Designing a minibinder for a Vibrio heme-binding protein

The surface covered by this binder is built from neighboring helices and the loops beside them, with a hydrophobic patch of valines and leucines bordered by polar and charged side chains. It belongs to the target, the substrate-binding protein of a Vibrio heme/hemin ABC transporter. The binder, 71 residues long, lays two helices across it.

Target sequence: ARKAQAESLKQDVQAQVQALNANQPNQAKKKKVLFLLIHEGRPANVAGSQTTPDAIIQLAGGQNPAATQLSSYKPLSTEAMVEMQPDVILVSGRSYETLGGADAILKAMPLLAATPAGKNKDIITIDGHALVGGLGLKSLAEAKRLNALLYP

Starting binder: SDEEEEDEEERREENRIILDAIREFVRNSGNRDFARNLLRQFRRFSGGEFLDDLLRELEEEERRRRRRRRQ

Predicted structure:
């Protein structure tokens, strides 16, 4: 039973990795993706390099503009987010619900309307459990899901 | 505690399975850019000492693969 479960898990991982591999864009077509931690009354934090959201973005075939200059989670002004011109904004599913969805998020940060993500309301959720404990099964599954959403 | 040790052992076994799947993919894949990306992300987030042997194995297999290609 445990051997059969381990083989099933391995096969699932291989399928996810193969799906990711088969759907990678060339460098010029990589979409810009930011992961934000949004809290009322505080500047949002962006996930820079050395974060699980950054790894998920990279595996999904995106590029994380925050990772070039920032490490870990750092406060980022809305003006700086606009300058980065994200095509997609990622938030946790719990945050998305608590904040009231895409329209409420954009209402709280109206300058984001000057980015492709804001113009197109491309605000995508990530399962928060995928962000705990580093890269694992849930984070790989979320990378596959994000990849399919970025490059349908 | 015994629960903490069991949880940690389960995580190590899960990570071992994941890394084995990654190793097999890298060995059989012609897409080197994605294979490097994959290895880089998992190496960056390896969990300290208990994953060092698995990471060393992945690095050694990559070196063996390069040697085989040169022959």
């Amino acid at each position: 039973a445990r051997k059969a479960q381990a083989e099933s898990l391995k096969q699932d991982v291989q399928a996810q990795v193969q799906a990711l591999n088969a759907n990678q864009p060339n460098q010029a077509k990589k979409k810009k993706v930011l992961f934000l931690l949004i809290h009322e009354g505080r500047p949002a934090n962006v996930a820079g390099s050395q974060t699980t959201p950054d790894a998920i973005i990279q595996l999904a075939g995106g590029q994380n503009p925050a990772a070039t200059q920032l490490s870990s989670y750092k406060p980022l002004s809305t003006e700086a987010m606009v300058e980065m011109q994200p095509d997609v904004i990622l938030v946790s599913g719990r945050s998305y619900e608590t904040l009231g969805g895409a329209d409420a998020i954009l209402k709280a940060m109206p300058l984001l309307a000057a980015t492709p993500a804001g113009k197109n309301k491309d605000i995508i959720t990530i399962d928060g459990h995928a962000l705990v404990g580093g890269l694992g099964l849930k984070s790989l599954a979320e990378a596959k899901r994000l990849n399919a959403l970025l490059y349908p | 505690s015994d629960e903490e040790e069991e949880d940690e052992e389960e995580r190590r076994e899960e990570n071992r399975i994941i890394l084995d799947a990654i190793r097999e993919f890298v060995r059989n894949s012609g897409n080197r850019d994605f294979a490097r990306n994959l290895l880089r992300q998992f190496r960056r987030f390896s969990g300290g000492e208990f994953l060092d042997d698995l990471l060393r194995e992945l690095e050694e297999e990559e070196r063996r693969r390069r040697r085989r290609r040169r022959q």

All structures here are computer models, and the effects on binding are predicted from them, not measured. Each variant is made from the running best, initially the starting binder, and compared with it. Binder residues are given by position, while names such as K10 always mean target residues.

What happens with I to T at position 17, D to S at position 20 and F to Q at position 42? In the first helix, the isoleucine rests on A6, L9 and K10, and the aspartate forms a salt bridge with K10. In the second, the phenylalanine meets L135.

Prediction: This variant is far less likely to bind, by the model, and cannot be placed reliably on the target. Making two hydrophobic contacts polar is a plausible cause, though neither substitution is isolated.

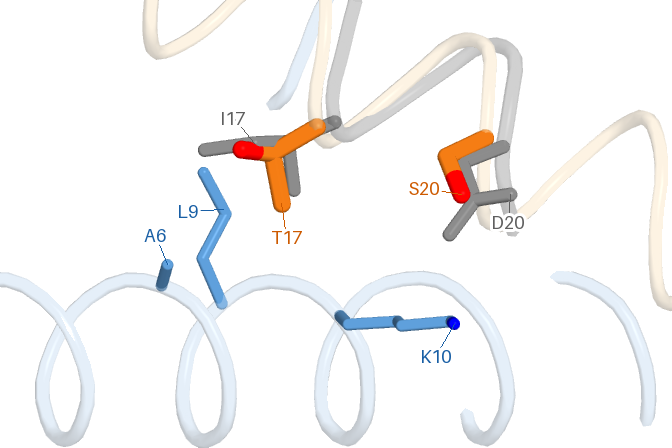
I to T at position 17 and D to S at position 20 beside A6, L9 and K10, with old side chains gray, new ones orange and target residues blue. Dashes in these pictures mark polar contacts in a single prediction; some don't hold up in repeat predictions, and the text doesn't count them.

What about D to N at position 20, F to M at position 34 and F to L at position 45? The aspartate pairs with K10. Position 34, in the second helix, covers L20, N21 and Q24, while position 45, in the following loop, touches Q50, T51, T52, A55 and L135.

Prediction: The combination is far inferior by the score. Positions 20 and 34 keep no steady contact, the leucine only grazes L135, and positions 37 and 41 lose their hold on Q58. The replacements probably cannot fill the space of the two rings.

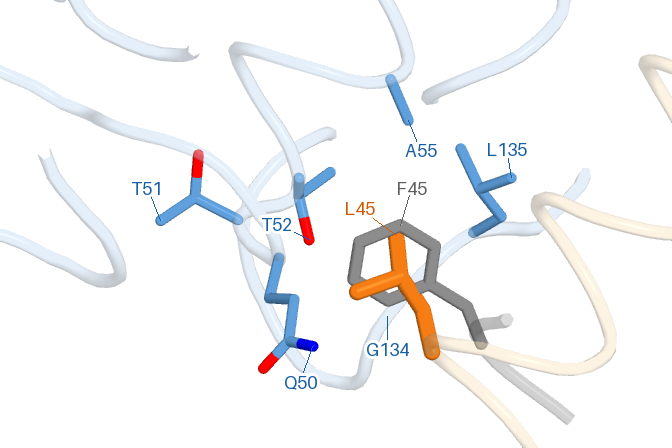
F to L at position 45, with Q50, T51, T52, A55, G134 and L135.

How does I to V at position 17 fare, where the isoleucine lies against A6, L9 and K10?

Prediction: Binding is about equally likely, by the model. Valine reaches the same residues, suggesting that a smaller branched hydrophobe suffices. Elsewhere, position 18 gains V13 and the arginine at position 44 loses its salt bridge to D54. The substitution is not kept.

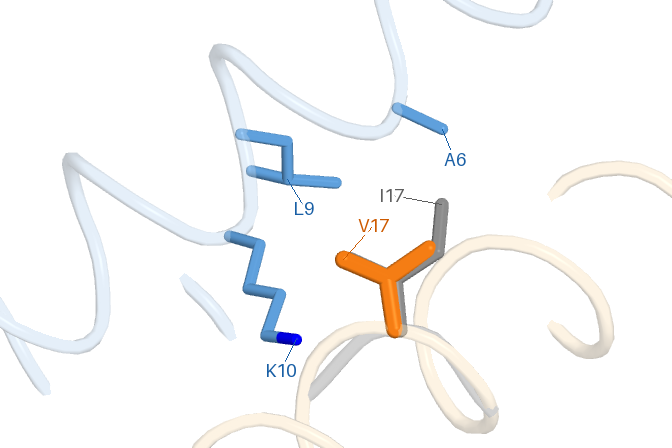
I to V at position 17, beside A6, L9 and K10.

What follows from E to R at position 14, D to N at position 20 and S to G at position 29? The first-helix glutamate touches L137, the aspartate pairs with K10, and the serine, in the loop between the helices, brushes N21.

Prediction: Together they are predicted to impair binding severely. Arginine still touches L137, but positions 20 and 29 have no steady partner, and hydrogen bonds from position 31 to N21 and position 37 to Q58 disappear. Glycine may loosen the loop, although its share cannot be separated.

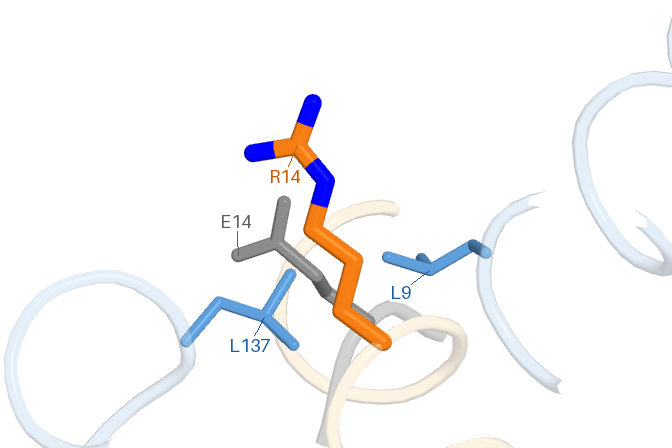
E to R at position 14, near L9 and L137.

What does E to D at position 5 do, early in the first helix, where the glutamate has no lasting target contact?

Prediction: The variant is about level by the score and is not kept. Aspartate also stays clear of the target and preserves the charge. The salt bridge from position 44 to D54 is again lost at no apparent cost.

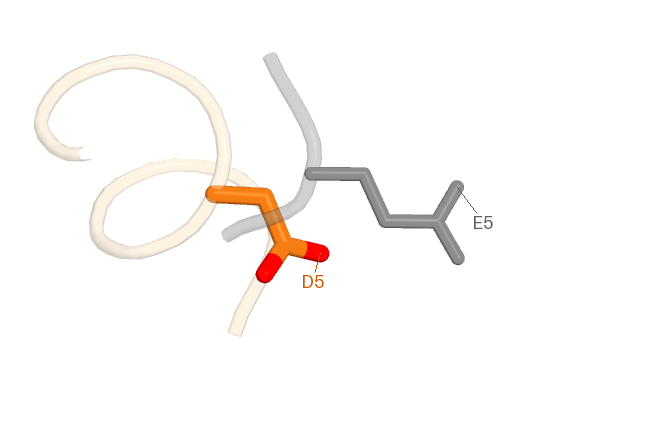
E to D at position 5, with no target residue close enough to draw.

What is the effect of E to R at position 24? This first-helix glutamate makes a salt bridge with K10 and a hydrogen bond with Q14.

Prediction: Modelled binding hardly changes, and the glutamate stays. Arginine gives up both interactions and puts a positive charge near K10. Water may screen the charges at this edge of the interface.

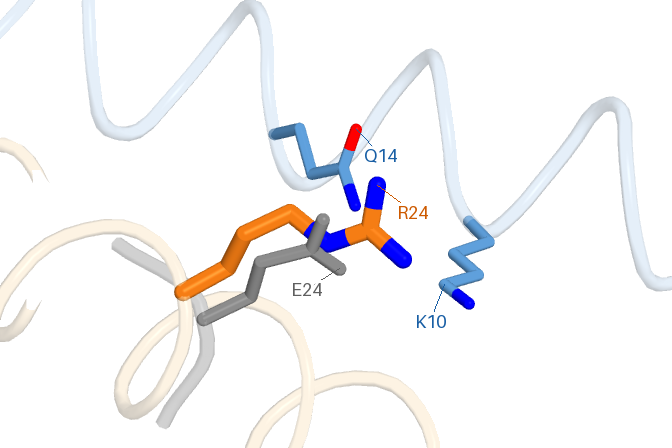
E to R at position 24, with K10 and Q14.

How does the model treat N to Y at position 37, where the second-helix asparagine hydrogen bonds to the backbone of Q58?

Prediction: It is neither superior nor inferior by the score, and is not adopted. Tyrosine preserves the backbone bond, so there seems to be room for a ring. Position 34 gains V17, while positions 20 and 24 lose their salt bridges to K10.

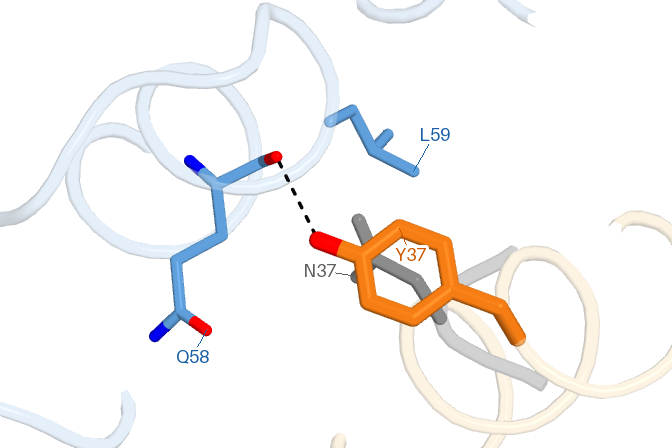
N to Y at position 37, beside Q58 and L59.

What if N to Y at position 37 comes with D to N at position 20 and A to T at position 21? The original residues contact Q58, K10 and V13, respectively.

Prediction: This variant is about as likely to bind as the running best, by the model, and does not replace it. Threonine spans K10, V13 and Q14, tyrosine leans on Q58, and asparagine has no steady partner. Positions 14 and 18 leave L137, so gains and losses may cancel.

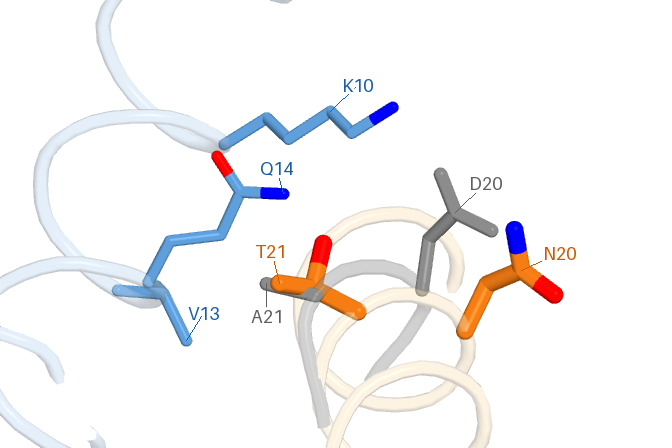
A to T at position 21 and D to N at position 20, with K10, V13 and Q14.

What comes of D to G at position 20, F to I at position 34 and N to D at position 37? These alter the salt bridge to K10, the ring against L20, N21 and Q24, and the backbone bond to Q58.

Prediction: Binding is predicted to be greatly impaired, and no dependable arrangement emerges. Glycine could destabilize the first helix and isoleucine may fit poorly where the ring sat, but the effects are entangled.

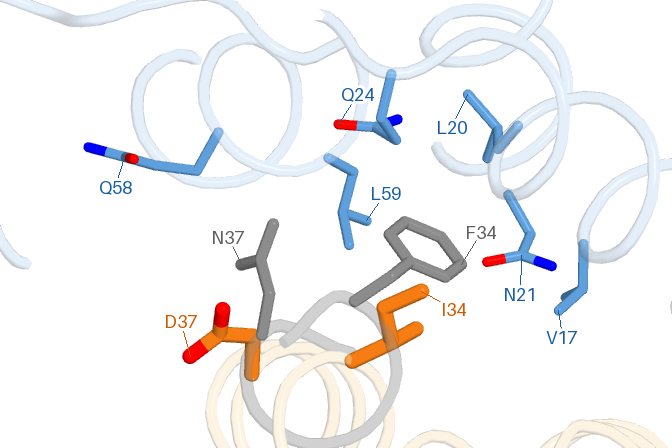
F to I at position 34 and N to D at position 37, laid onto the earlier pose near V17, L20, N21, Q24, Q58 and L59.

How do I to D at position 17, I to F at position 18 and S to A at position 29 fare? The first isoleucine contacts A6, L9 and K10, the second contacts G136 and L137, and the serine skims N21.

Prediction: The variant is inferior by the score. Phenylalanine reaches V13, G136, L137 and L140, but aspartate loses L9, alanine has no steady contact, and position 24 loses its bonds to K10 and Q14. A charge beside the hydrophobic L9 may cost more than the ring gains.

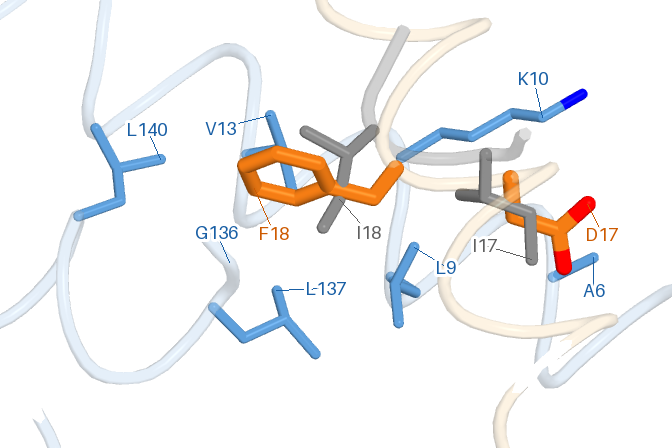
I to F at position 18 and I to D at position 17, with A6, L9, K10, V13, G136, L137 and L140.

What does D to S at position 20 do alone, given the aspartate's salt bridge with K10?

Prediction: This substitution is predicted to improve binding, and the variant becomes the running best. Serine makes no steady target contact, so the contacts do not explain the gain. The result suggests that the first variant suffered from its substitutions at position 17, position 42 or both.

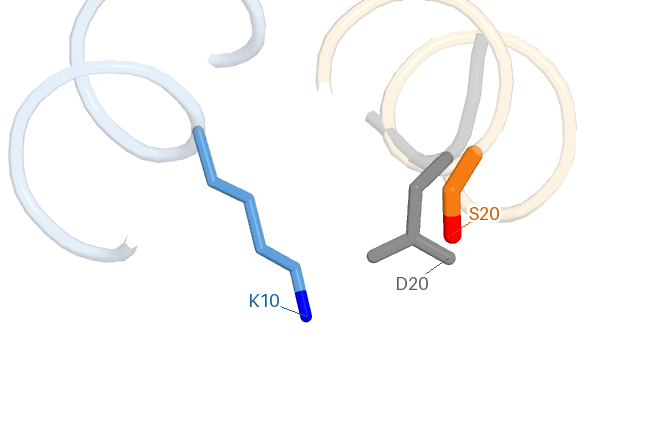
D to S at position 20, near K10.

With that serine carried forward, what happens on changing L to E at position 38, where the second helix presses on V17?

Prediction: By the model, the variant is much less likely to bind and has no trustworthy placement. Glutamate would probably have to shed water against a hydrophobic surface with nothing to balance its charge.

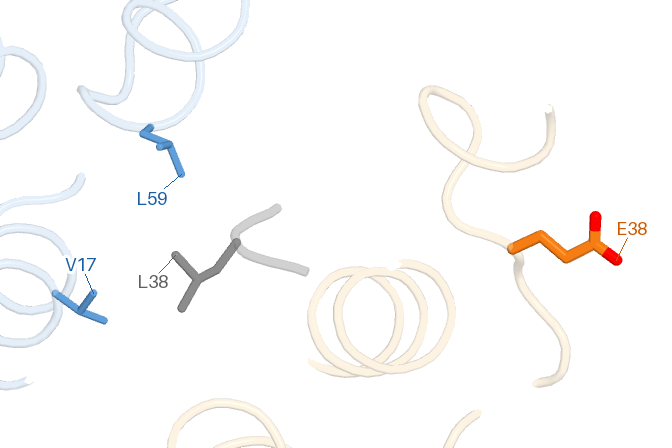
L to E at position 38, laid onto the earlier pose beside V17 and L59.

What about I to V at position 18, which touches V13 and L137 in the running best?

Prediction: The two designs are comparable by the score, and isoleucine stays. Valine holds V13 but no longer reaches L137, so that contact appears dispensable.

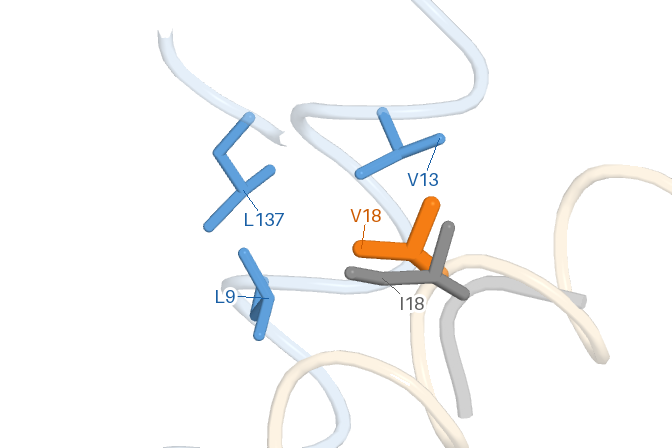
I to V at position 18, with L9, V13 and L137.

What results from F to L at position 34, whose ring now lies against V17, L20, N21 and Q24?

Prediction: Leucine is predicted to impair binding sharply. The binder shifts, and the new side chain meets A55, Q58 and L59 instead, while the first helix loses contacts with A6 and Q18. The broad, flat ring apparently holds the binder in register in a way that hydrophobicity alone does not.

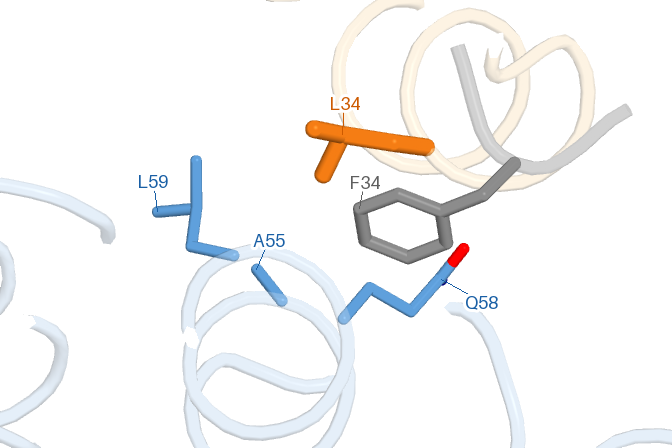
F to L at position 34, with the old binder laid onto the new pose near A55, Q58 and L59.

How does L to W at position 38 turn out, at the leucine's contact with V17?

Prediction: It is far inferior by the score, with no reliable bound arrangement. Tryptophan is probably too bulky here, which would make size a constraint alongside hydrophobicity.

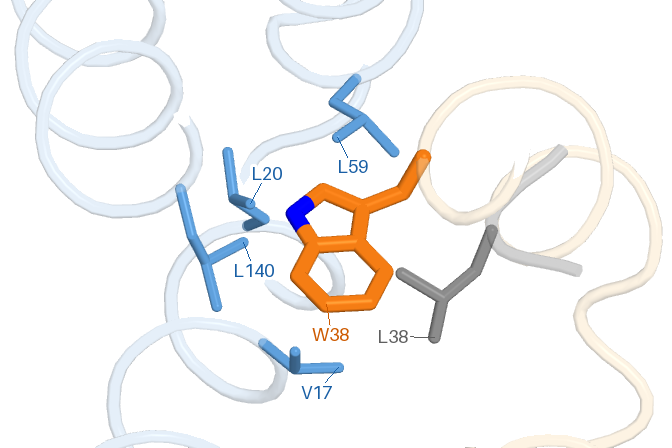
L to W at position 38, laid onto the earlier pose among V17, L20, L59 and L140.

What follows from A to D at position 21, F to V at position 25 and N to T at position 37? The alanine sits against K10 and V13, the first-helix phenylalanine covers V17, Q18 and N21, and the asparagine touches Q58 and bonds to its backbone.

Prediction: The model makes binding far less likely and finds no convincing placement. A charge against V13 and the loss of the ring over V17 are both plausible causes, but neither is tested alone.

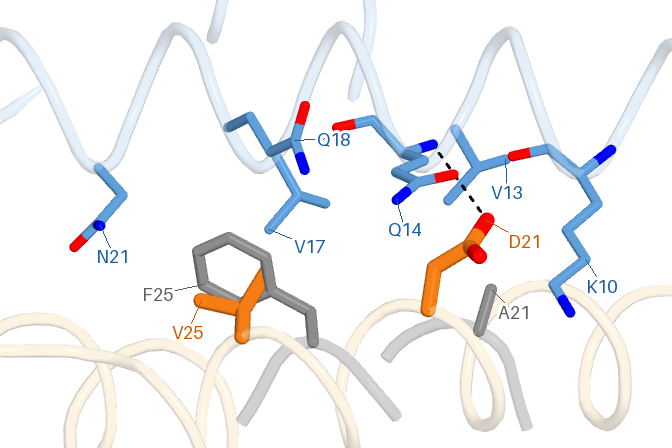
A to D at position 21 and F to V at position 25, with K10, V13, Q14, V17, Q18 and N21.

What is the effect of L to M at position 38, again replacing the leucine against V17?

Prediction: Expected binding is essentially unchanged, and leucine stays. Methionine touches both V17 and L59. Being nonpolar, flexible and close to leucine in size, it seems to fit where glutamate and tryptophan do not.

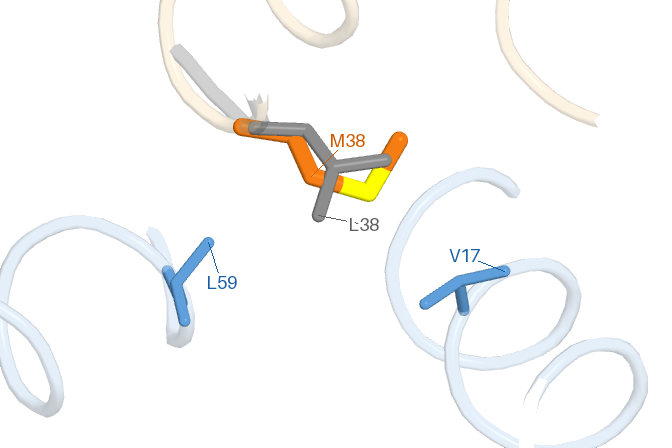
L to M at position 38, beside V17 and L59.

What happens with A to F at position 21, F to M at position 34 and Q to V at position 41? The alanine meets K10 and V13, the ring meets V17, L20, N21 and Q24, and the second-helix glutamine lies along A55, Q58 and L59.

Prediction: The set is predicted to impair binding heavily, leaving the binder's placement uncertain. Losing the ring at position 34 is a likely contributor, given the leucine result there. Crowding at position 21 or a shorter reach at position 41 could add to it.

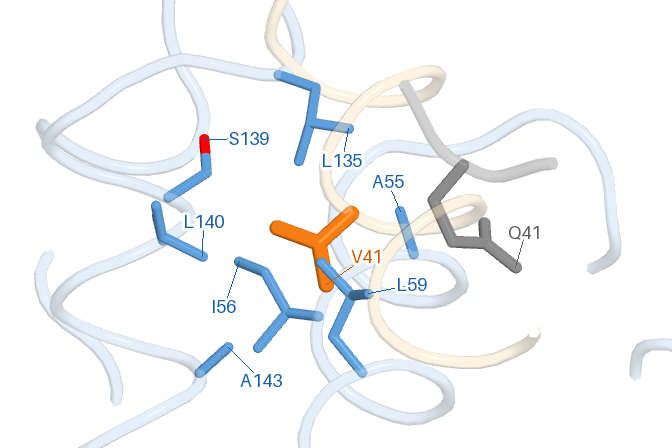
Q to V at position 41, laid onto the earlier pose near A55, I56, L59, L135 and L140.

How do E to K at position 14, G to T at position 30 and N to L at position 37 fare? The glutamate now touches L9, the loop glycine has no steady partner, and the asparagine contacts Q58 and bonds to its backbone.

Prediction: This variant is more likely to bind, by the model, and all three substitutions are kept. Lysine still touches L9, threonine stays off the target, and position 18 loses L137. Leucine trades the hydrogen bond for packing against Q58 and L59. Extending the hydrophobic contact may help, but no single substitution can be credited.

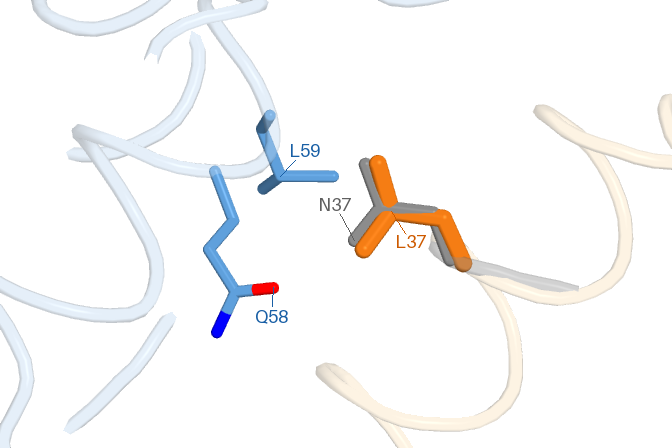
N to L at position 37, with Q58 and L59.

That variant is the overall best and is superior to the starting binder by the score. It carries E to K at position 14, D to S at position 20, G to T at position 30 and N to L at position 37, and its interface is modelled with confidence.

Final binder: SDEEEEDEEERREKNRIILSAIREFVRNSTNRDFARLLLRQFRRFSGGEFLDDLLRELEEEERRRRRRRRQ

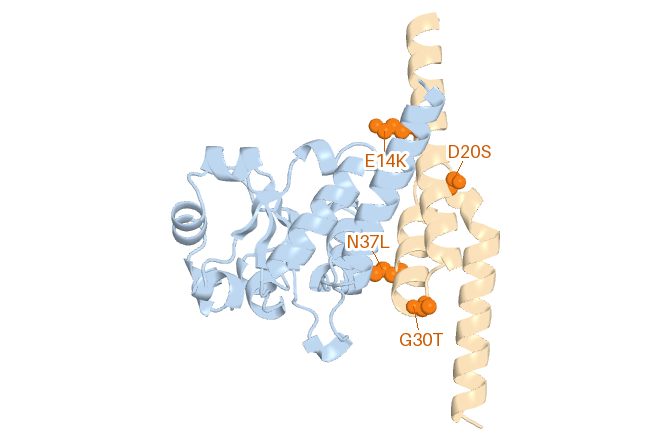
The whole final complex, with the target pale blue, the binder pale orange and the side chains that differ from the start as orange spheres.

For this target, the predictions favor a closely fitted hydrophobic face. The clearest preferences are phenylalanine at position 34, against L20, N21 and Q24, and a medium nonpolar side chain, leucine or methionine, at position 38 against V17. Isoleucine or valine serves at positions 17 and 18, and a small residue suits position 21 over V13. The phenylalanines at position 25, over V17, and positions 42 and 45, around L135, look worth keeping, as does the glutamine at position 41, although these are only replaced in combinations.

The edges allow more freedom. The salt bridges to K10 and D54 appear dispensable, serine is favored over aspartate at position 20, and position 37 accommodates asparagine, tyrosine or, in the best design, leucine. What the predictions argue against is removing the ring at position 34, putting a charge or a bulky ring at position 38 and, less certainly, placing acidic side chains against L9 or V13.